Student: The target is ribonuclease H, with this sequence: MNKVTIYTDGACSGNPGPGGWGAVLISGHHRKEISGGDVKTTNNRMELKAAIEALKALHEPSQVDLHTDSTYLKKGMSEWIVTWKKNGWRRRSGKRFLPVKNEDLWRELDRLANRHRVRFHWVEGHAGHPENERCDELARQAIPSRRRKKSG

The starting minibinder is: EDFFDRRRRKIREFMKEFERMMEDLFEEVMPFLAKTMTREERENLEYDHEELMDEFMQELQKILFEQ

A model of the two together, with the target as the first chain:
Amino acid sequence: MNKVTIYTDGACSGNPGPGGWGAVLISGHHRKEISGGDVKTTNNRMELKAAIEALKALHEPSQVDLHTDSTYLKKGMSEWIVTWKKNGWRRRSGKRFLPVKNEDLWRELDRLANRHRVRFHWVEGHAGHPENERCDELARQAIPSRRRKKSG
Amino acid sequence: EDFFDRRRRKIREFMKEFERMMEDLFEEVMPFLAKTMTREERENLEYDHEELMDEFMQELQKILFEQ
């Protein structure tokens, strides 16, 4: 099975607001950078989107080590998702059961993580990890500009 | 230009450090809180914390960079 190391990051300039995501994929001596933007999103959505798009970029089922500085992504995939799937993608909020936010992205990420045999690793985002820093730059550069790049 | 770019970078660095500090403090306190919680209650508190942090940090960023 092919082995791939992935780094991802998301960025957003509001909640909701313009956002971007970035990822770096490394397999052997090959390195690929991808990114994308969204005019109205959140940082948590961009963190999930980065991981989703990185996994979708793989052409065949792979053994993946995915690195993120998102505690949301890490805890979601390692802990919360088990309970969510058991409870039909709802969560307890006081006396009510409410839909899990970003269920659309969590479902897709779960599917991809089972197709590709993904392990999620948390990395400290401020510790000078070069590939994490690059993903941050890619994500920020992908944020749609309201002043410079668009008319109206 | 250089001044405004430097200020923006400094603000981003501050915000990342602040978020990390808040996550570290939450992780430090959580084991003590969890002693009186079910597993599901603990997971739900963690989820709420992460959603609240996301909302707060994005609004703060909006305010600081819209100046």

All structures and effects here are predictions from a model, with no experimental test behind them. What does Q to R at binder position 58 do?

Tutor: It is predicted to weaken binding. In the binder's second helix, Q58 lies against target loop residues G14 and N15, while arginine keeps only N15. Binder D54 also loses its hydrogen bond to target N44, and binder E55 its salt bridge to target K101. A long, positive side chain may fit poorly here.

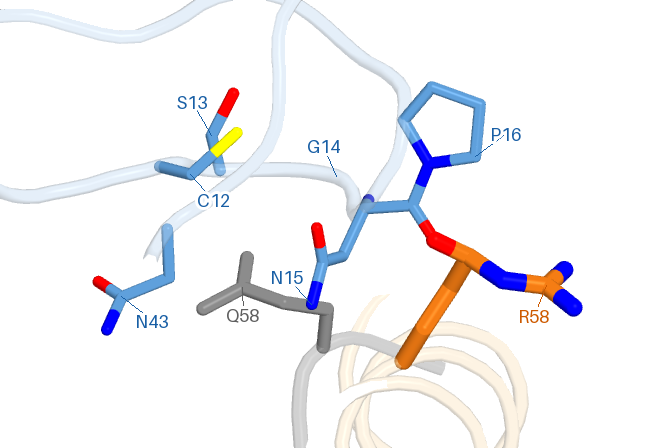
Q to R at position 58 near target G14 and N15, with the old side chain gray, the new one orange and target residues blue. In every panel, a dashed line is a polar contact in that particular model; the text goes by what most predictions agree on, which may be fewer bonds.

Student: What about E to Q next door, at position 59?

Tutor: Computed binding is essentially unchanged. Either side chain only grazes target N15, so the charge seems to matter little. The starting design remains the baseline.

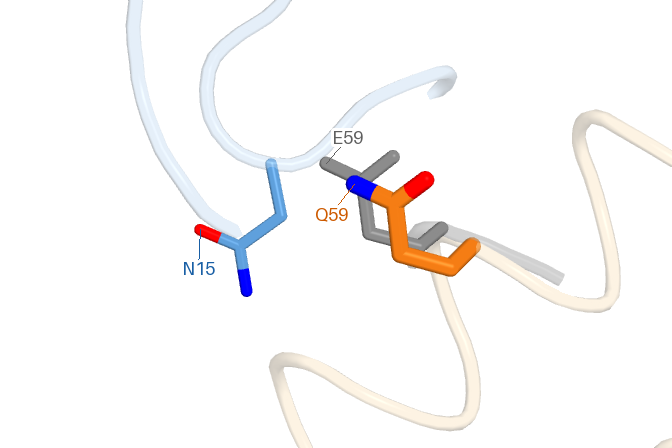
E to Q at position 59, beside target N15.

Student: Suppose we combine E to H at position 13, E to D at position 17, R to M at position 42 and D to Q at position 54.

Tutor: That candidate underperforms badly in silico, and cannot be placed reliably on the target. Binder E13 and E17 have no stable contacts to lose, but R42 pairs with target E79, and D54 hydrogen-bonds to target N44. Disturbing those may be the cost, though the mutations cannot be separated.

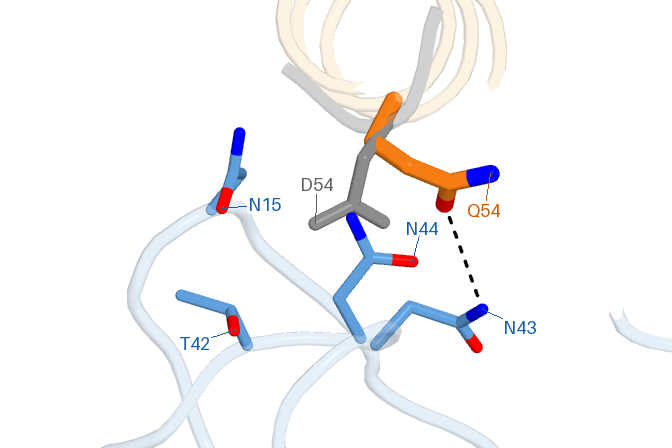
D to Q at position 54, near target N15, T42, N43 and N44.

Student: And R to I at position 20?

Tutor: Computed binding goes down. From the first helix, binder R20 forms a salt bridge with target E124. Isoleucine, shorter and nonpolar, finds no lasting partner, which probably explains the drop.

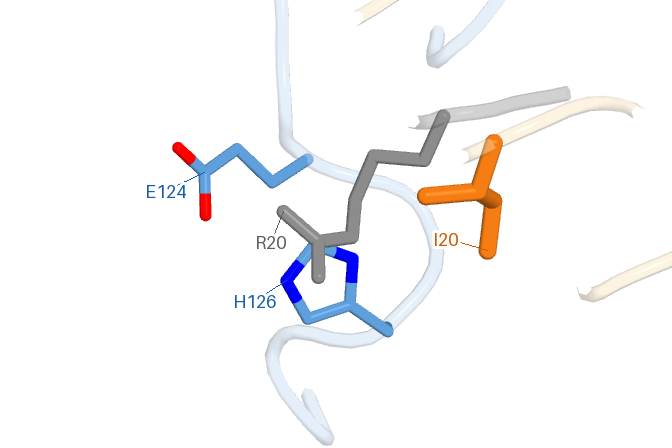
R to I at position 20, near target E124 and H126.

Student: How does E to Y at position 17 fare?

Tutor: About level with the baseline in silico, so it is not kept. Neither residue holds a contact from this first-helix site. Binder D54 loses its hydrogen bond to target N44, without evident cost.

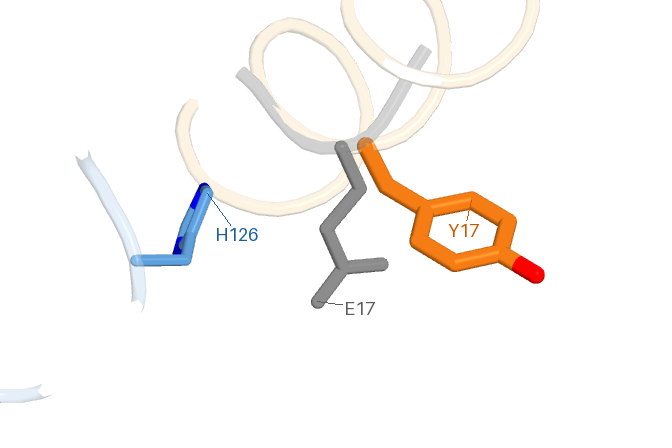
E to Y at position 17, near target H126.

Student: What happens with Y to Q at position 47?

Tutor: This is predicted to strengthen binding, and it becomes the baseline. In the second helix, tyrosine rests against target W80, W84 and R91 and hydrogen-bonds to the backbone of K101. Glutamine keeps that packing but bonds to W84 and R91 instead, so a slimmer amide seems to suit their polar groups. Binder E51 trades a hydrogen bond with target Y72 for a salt bridge with R91. Binder E40 gains a bond to target N87, while binder R20 lets go of target E124.

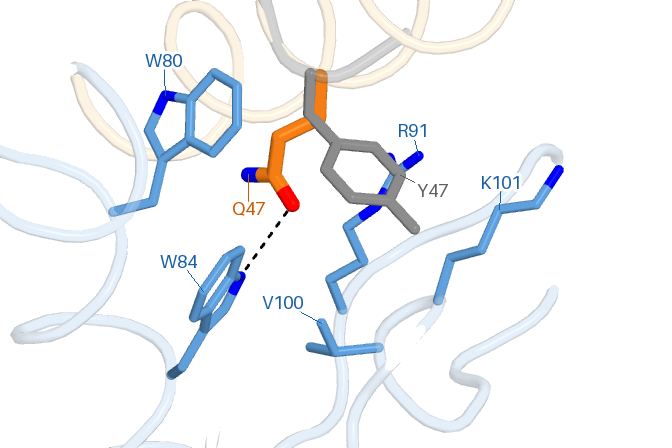
Y to Q at position 47, among target W80, W84, R91 and K101.

Student: From there, what does K to R at position 16 give?

Tutor: Computed binding falls. Both side chains lean on target H126 from the first helix, while binder E50 loses contact with target T71. Arginine's broader tip may nudge the fit, but the contacts offer no clear explanation.

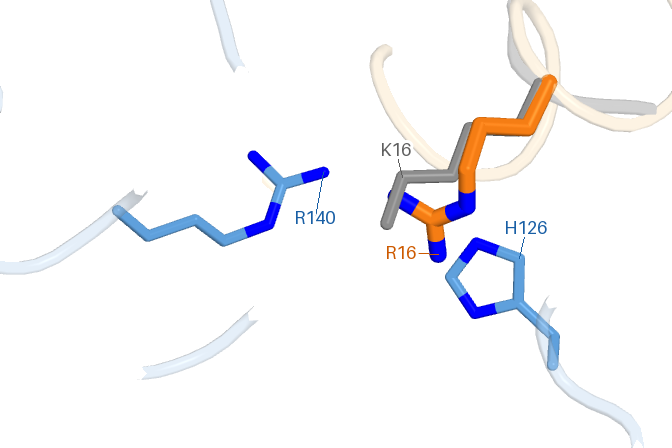
K to R at position 16 near target H126 and R140, with the old binder laid onto the new pose.

Student: How about D to S at position 2 with R to Q at position 20?

Tutor: The pair outperforms the baseline in silico and replaces it. Position 2, in the binder's opening loop, has no persistent contact either way. R20 is unengaged in the outgoing baseline, whereas Q20 settles against target W122. Binder D54 gains hydrogen bonds to target N15, and binder Q58 to the backbone of target C12. The tryptophan contact plausibly helps, but neither mutation is tried alone.

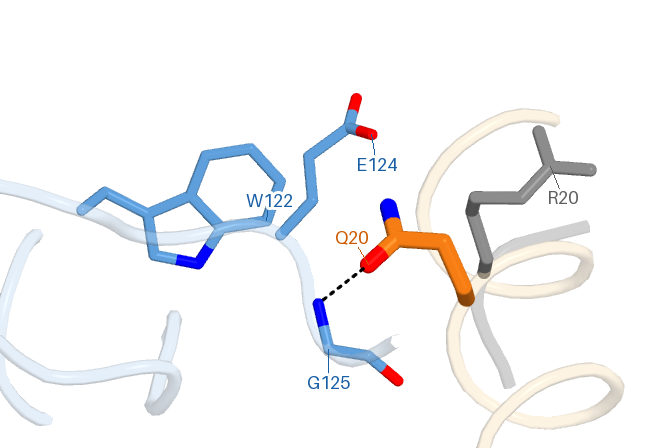
R to Q at position 20, near target W122, E124 and G125.

Student: What if we take E to D at position 27 and E to S at position 51?

Tutor: Computed binding drops sharply. Binder D27 keeps the salt bridge to target K75. In the second helix, however, serine gives up E51's salt bridge with target R91 and hardly reaches K101. Binder E50 also slips off target T71 and W80. Position 51 is the likelier culprit.

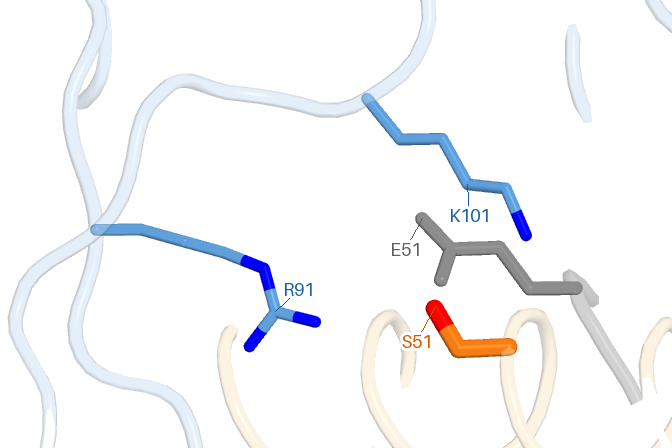
E to S at position 51, beside target R91 and K101.

Student: And N to E at position 44 with E to Q at position 51?

Tutor: These are predicted to weaken binding greatly. Binder N44 only brushes target R91 and R92, whereas glutamate presses against R92 and S93 and bonds to the backbone of G94. Binder Q51 can hydrogen-bond to R91 but offers no charge. The binder shifts, and its E40 leaves target T83 and N87, so the new contacts may come at the expense of the overall fit.

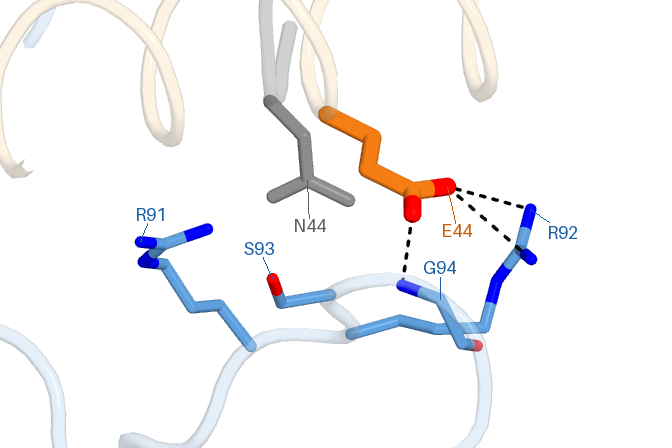
N to E at position 44, near target R91, R92, S93 and G94.

Student: Consider E to R at position 43, E to F at position 46, E to Q at position 51 and E to N at position 55.

Tutor: That candidate underperforms by a wide margin in silico, and its placement is uncertain. In the baseline, binder E43 hydrogen-bonds to target T83, and binder E46 to target W80. Binder E46, E51 and E55 pair with target K75, R91 and K101, respectively. Stripping so much negative charge from the helix facing these basic residues probably hurts.

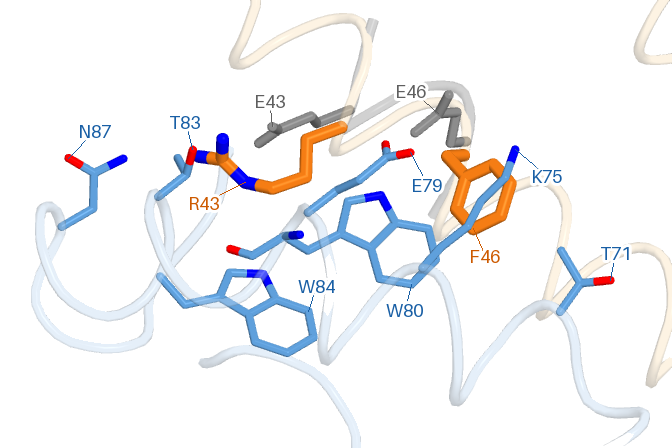
E to R at position 43 and E to F at position 46 near target K75, E79, W80 and T83, with the variant laid onto the earlier design's pose.

Student: What of R to K at position 12, E to I at position 43, E to Q at position 50 and Q to R at position 58?

Tutor: Computed binding goes far down, and the binder changes position. Its K12 no longer lies along target R140. Binder I43 still touches target W80 but cannot hydrogen-bond to T83. Binder Q50 keeps target Y72 while losing T71 and W80, and binder R58 loses the backbone bonds to target C12 and G14. Arginine at 58 underperforms alone too, but the blame may be shared.

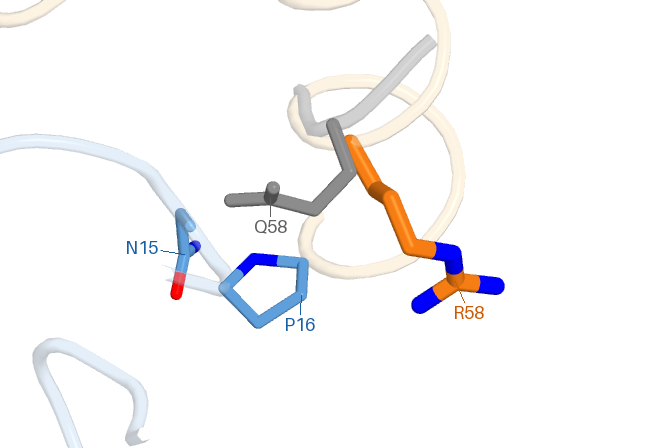
Q to R at position 58 near target N15 and P16, with the old binder laid onto the new pose.

Student: What does E to H at position 51 do by itself?

Tutor: It is predicted to weaken binding severely. Histidine nestles against target Y72 and K101, but the salt bridge to R91 is gone, and binder E23 and E50 lose target T71. New hydrogen bonds elsewhere do not compensate. This isolated mutation suggests that the site between R91 and K101 favors glutamate's charge and reach.

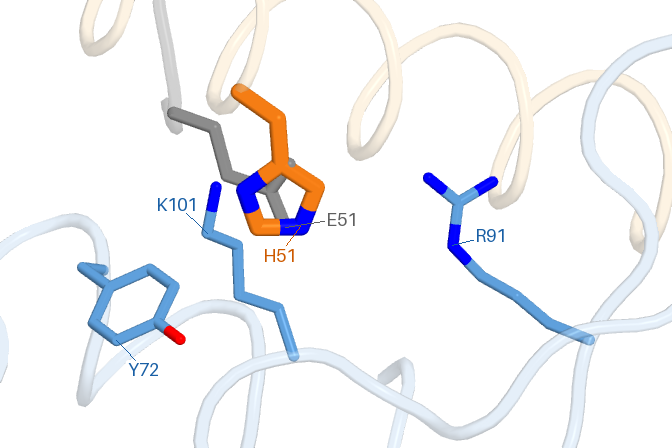
E to H at position 51, among target Y72, R91 and K101.

Student: And R to Q at position 12 with N to E at position 44?

Tutor: The pair falls well below the baseline in silico. Binder R12 packs along target R140 despite their like charges, and glutamine mostly loses that contact. Binder E44 again reaches target R92, S93 and G94, and binder E40 again leaves target T83 and N87. The repetition casts suspicion on E44 without isolating it.

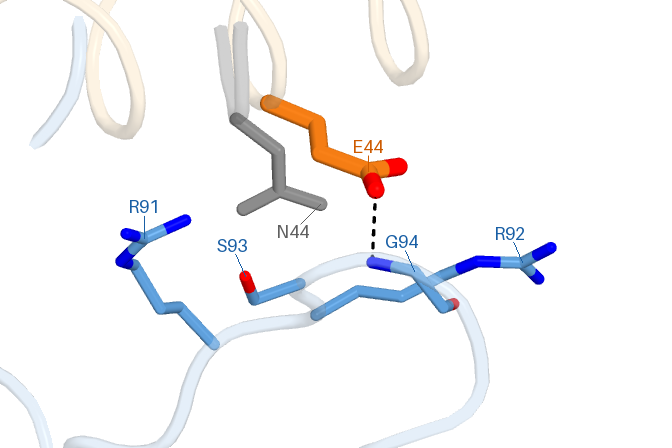
N to E at position 44, alongside target R91 through G94.

Student: Take R to I at position 12, R to M at position 42, E to D at position 51 and E to I at position 55.

Tutor: Computed binding plunges, and no trustworthy arrangement emerges. Binder M42 and I55 cannot form the baseline's salt bridges to target E79 and K101. Aspartate at 51 keeps the charge but may be too short for target R91, and isoleucine replaces the arginine lying along target R140. Any of these could contribute.

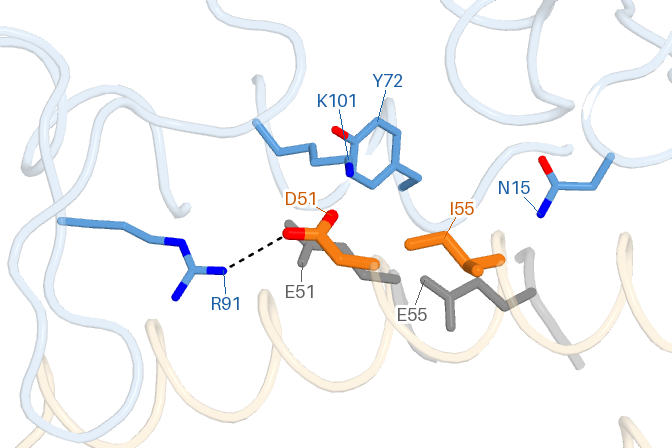
E to D at position 51 and E to I at position 55, near target N15, Y72, R91 and K101.

Student: How about E to K at position 13, E to R at position 17, Q to G at position 58 and Q to N at position 67?

Tutor: Together they are predicted to strengthen binding, giving a new baseline. Binder R17 rests on target H126 and K13 skims it, where neither glutamate holds a contact. The terminal N67 just brushes target R146. Glycine gives up Q58's side-chain contacts, but its backbone hydrogen-bonds directly to that of target G14, perhaps because the helix can now sit closer.

Binder K16 also pairs with target D69, and binder D54 bonds to the backbone of target N43. Binder E55 swaps target K101 for N15, so that salt bridge appears dispensable. No single mutation can take the credit.

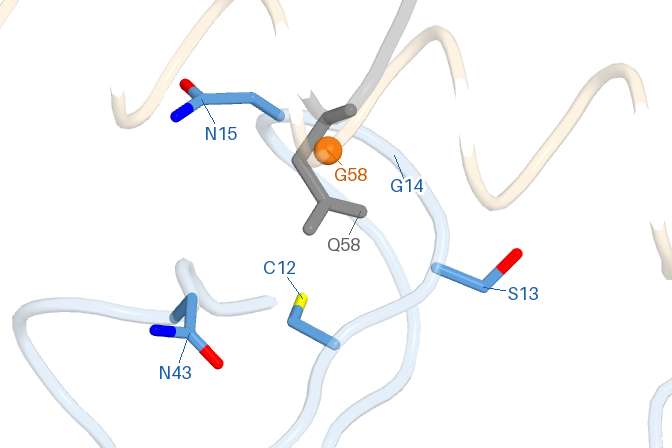
Q to G at position 58, beside target C12, S13, G14 and N15.

Student: What follows from R to E at position 39 and Q to T at position 61?

Tutor: Computed binding holds roughly steady, and the baseline stays. Both sit in the second helix. Position 39 has no regular partner with either charge, and threonine at 61 touches target S13 as glutamine does.

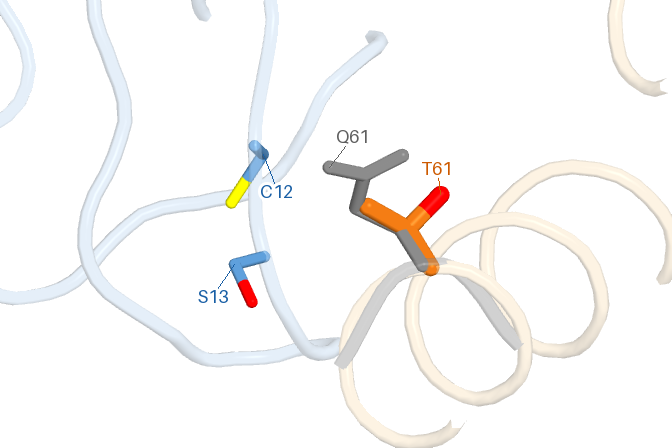
Q to T at position 61, near target C12 and S13.

Student: Suppose we use Q to R at position 20, E to F at position 43, Q to E at position 47 and E to H at position 51.

Tutor: That candidate underperforms in silico. Binder R20 and E47 gain salt bridges to target E124 and R91, and binder F43 spreads over target W80, T83 and W84. But F43 cannot hydrogen-bond to T83, binder H51 loses the pairing with R91, and binder R42 parts from target E79. Histidine is suspect from its solo result, though E47 may partly cover for it.

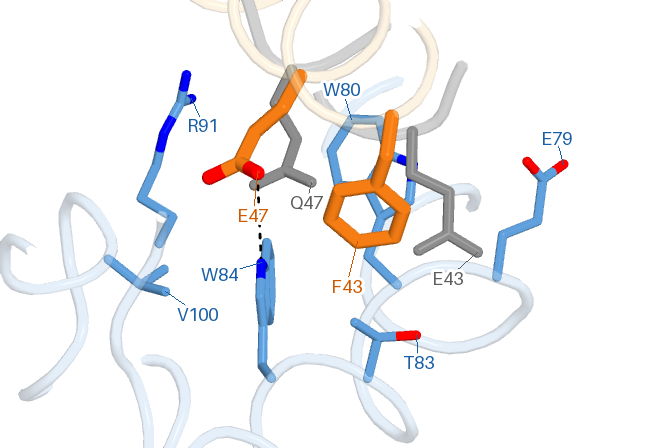
Q to E at position 47 and E to F at position 43, near target W80, T83, W84 and R91.

Student: And E to K at position 23, E to Q at position 27, R to Y at position 39 and E to L at position 40?

Tutor: Computed binding declines. Binder K23 hydrogen-bonds to target T71, which E23 merely touches, but Q27 forfeits the salt bridge to target K75. Binder Y39 scarcely meets target T83, and L40 loses glutamate's packing there and its hydrogen bond to N87. The lost polar contacts probably outweigh the gains.

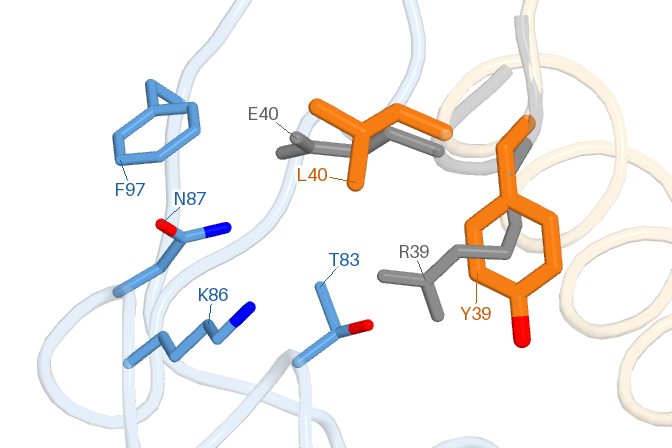
E to L at position 40 and R to Y at position 39, near target T83, K86 and N87.

Student: Which design comes out best, and what does this target want?

Tutor: The best carries S2, K13, R17, Q20, Q47, G58 and N67. It far outperforms the start in silico, with a confidently modelled interface: ESFFDRRRRKIRKFMKRFEQMMEDLFEEVMPFLAKTMTREERENLEQDHEELMDEFMGELQKILFEN

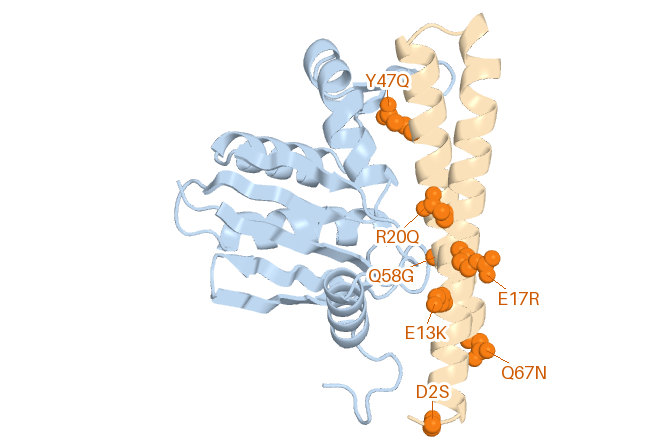
The final complex, with the target pale blue, the binder pale orange and side chains that differ from the start as orange spheres.

The predictions favor a largely acidic, polar second helix. The clearest preferences are binder Q47 against target W80, W84 and R91, and binder E51 between target R91 and K101. Around them, they favor keeping binder E46 and E50 on target W80, E40 and E43 on target T83, R42 opposite target E79, and D54 by target N15 and N44. Glycine at 58 appears to suit the loop at target G14.

On the first helix, they favor K16 near target D9 and D69, R12 along target R140, R17 and Q20 by target H126 and W122, and an acid at 27 for target K75. Much of this rests on grouped mutations, while positions 39, 59 and 61 look tolerant.

The predictions argue against replacing E51, arginine at 16 or 58, isoleucine at 20 and, less certainly, glutamate at 44 or trading the second helix's polar contacts for hydrophobic bulk.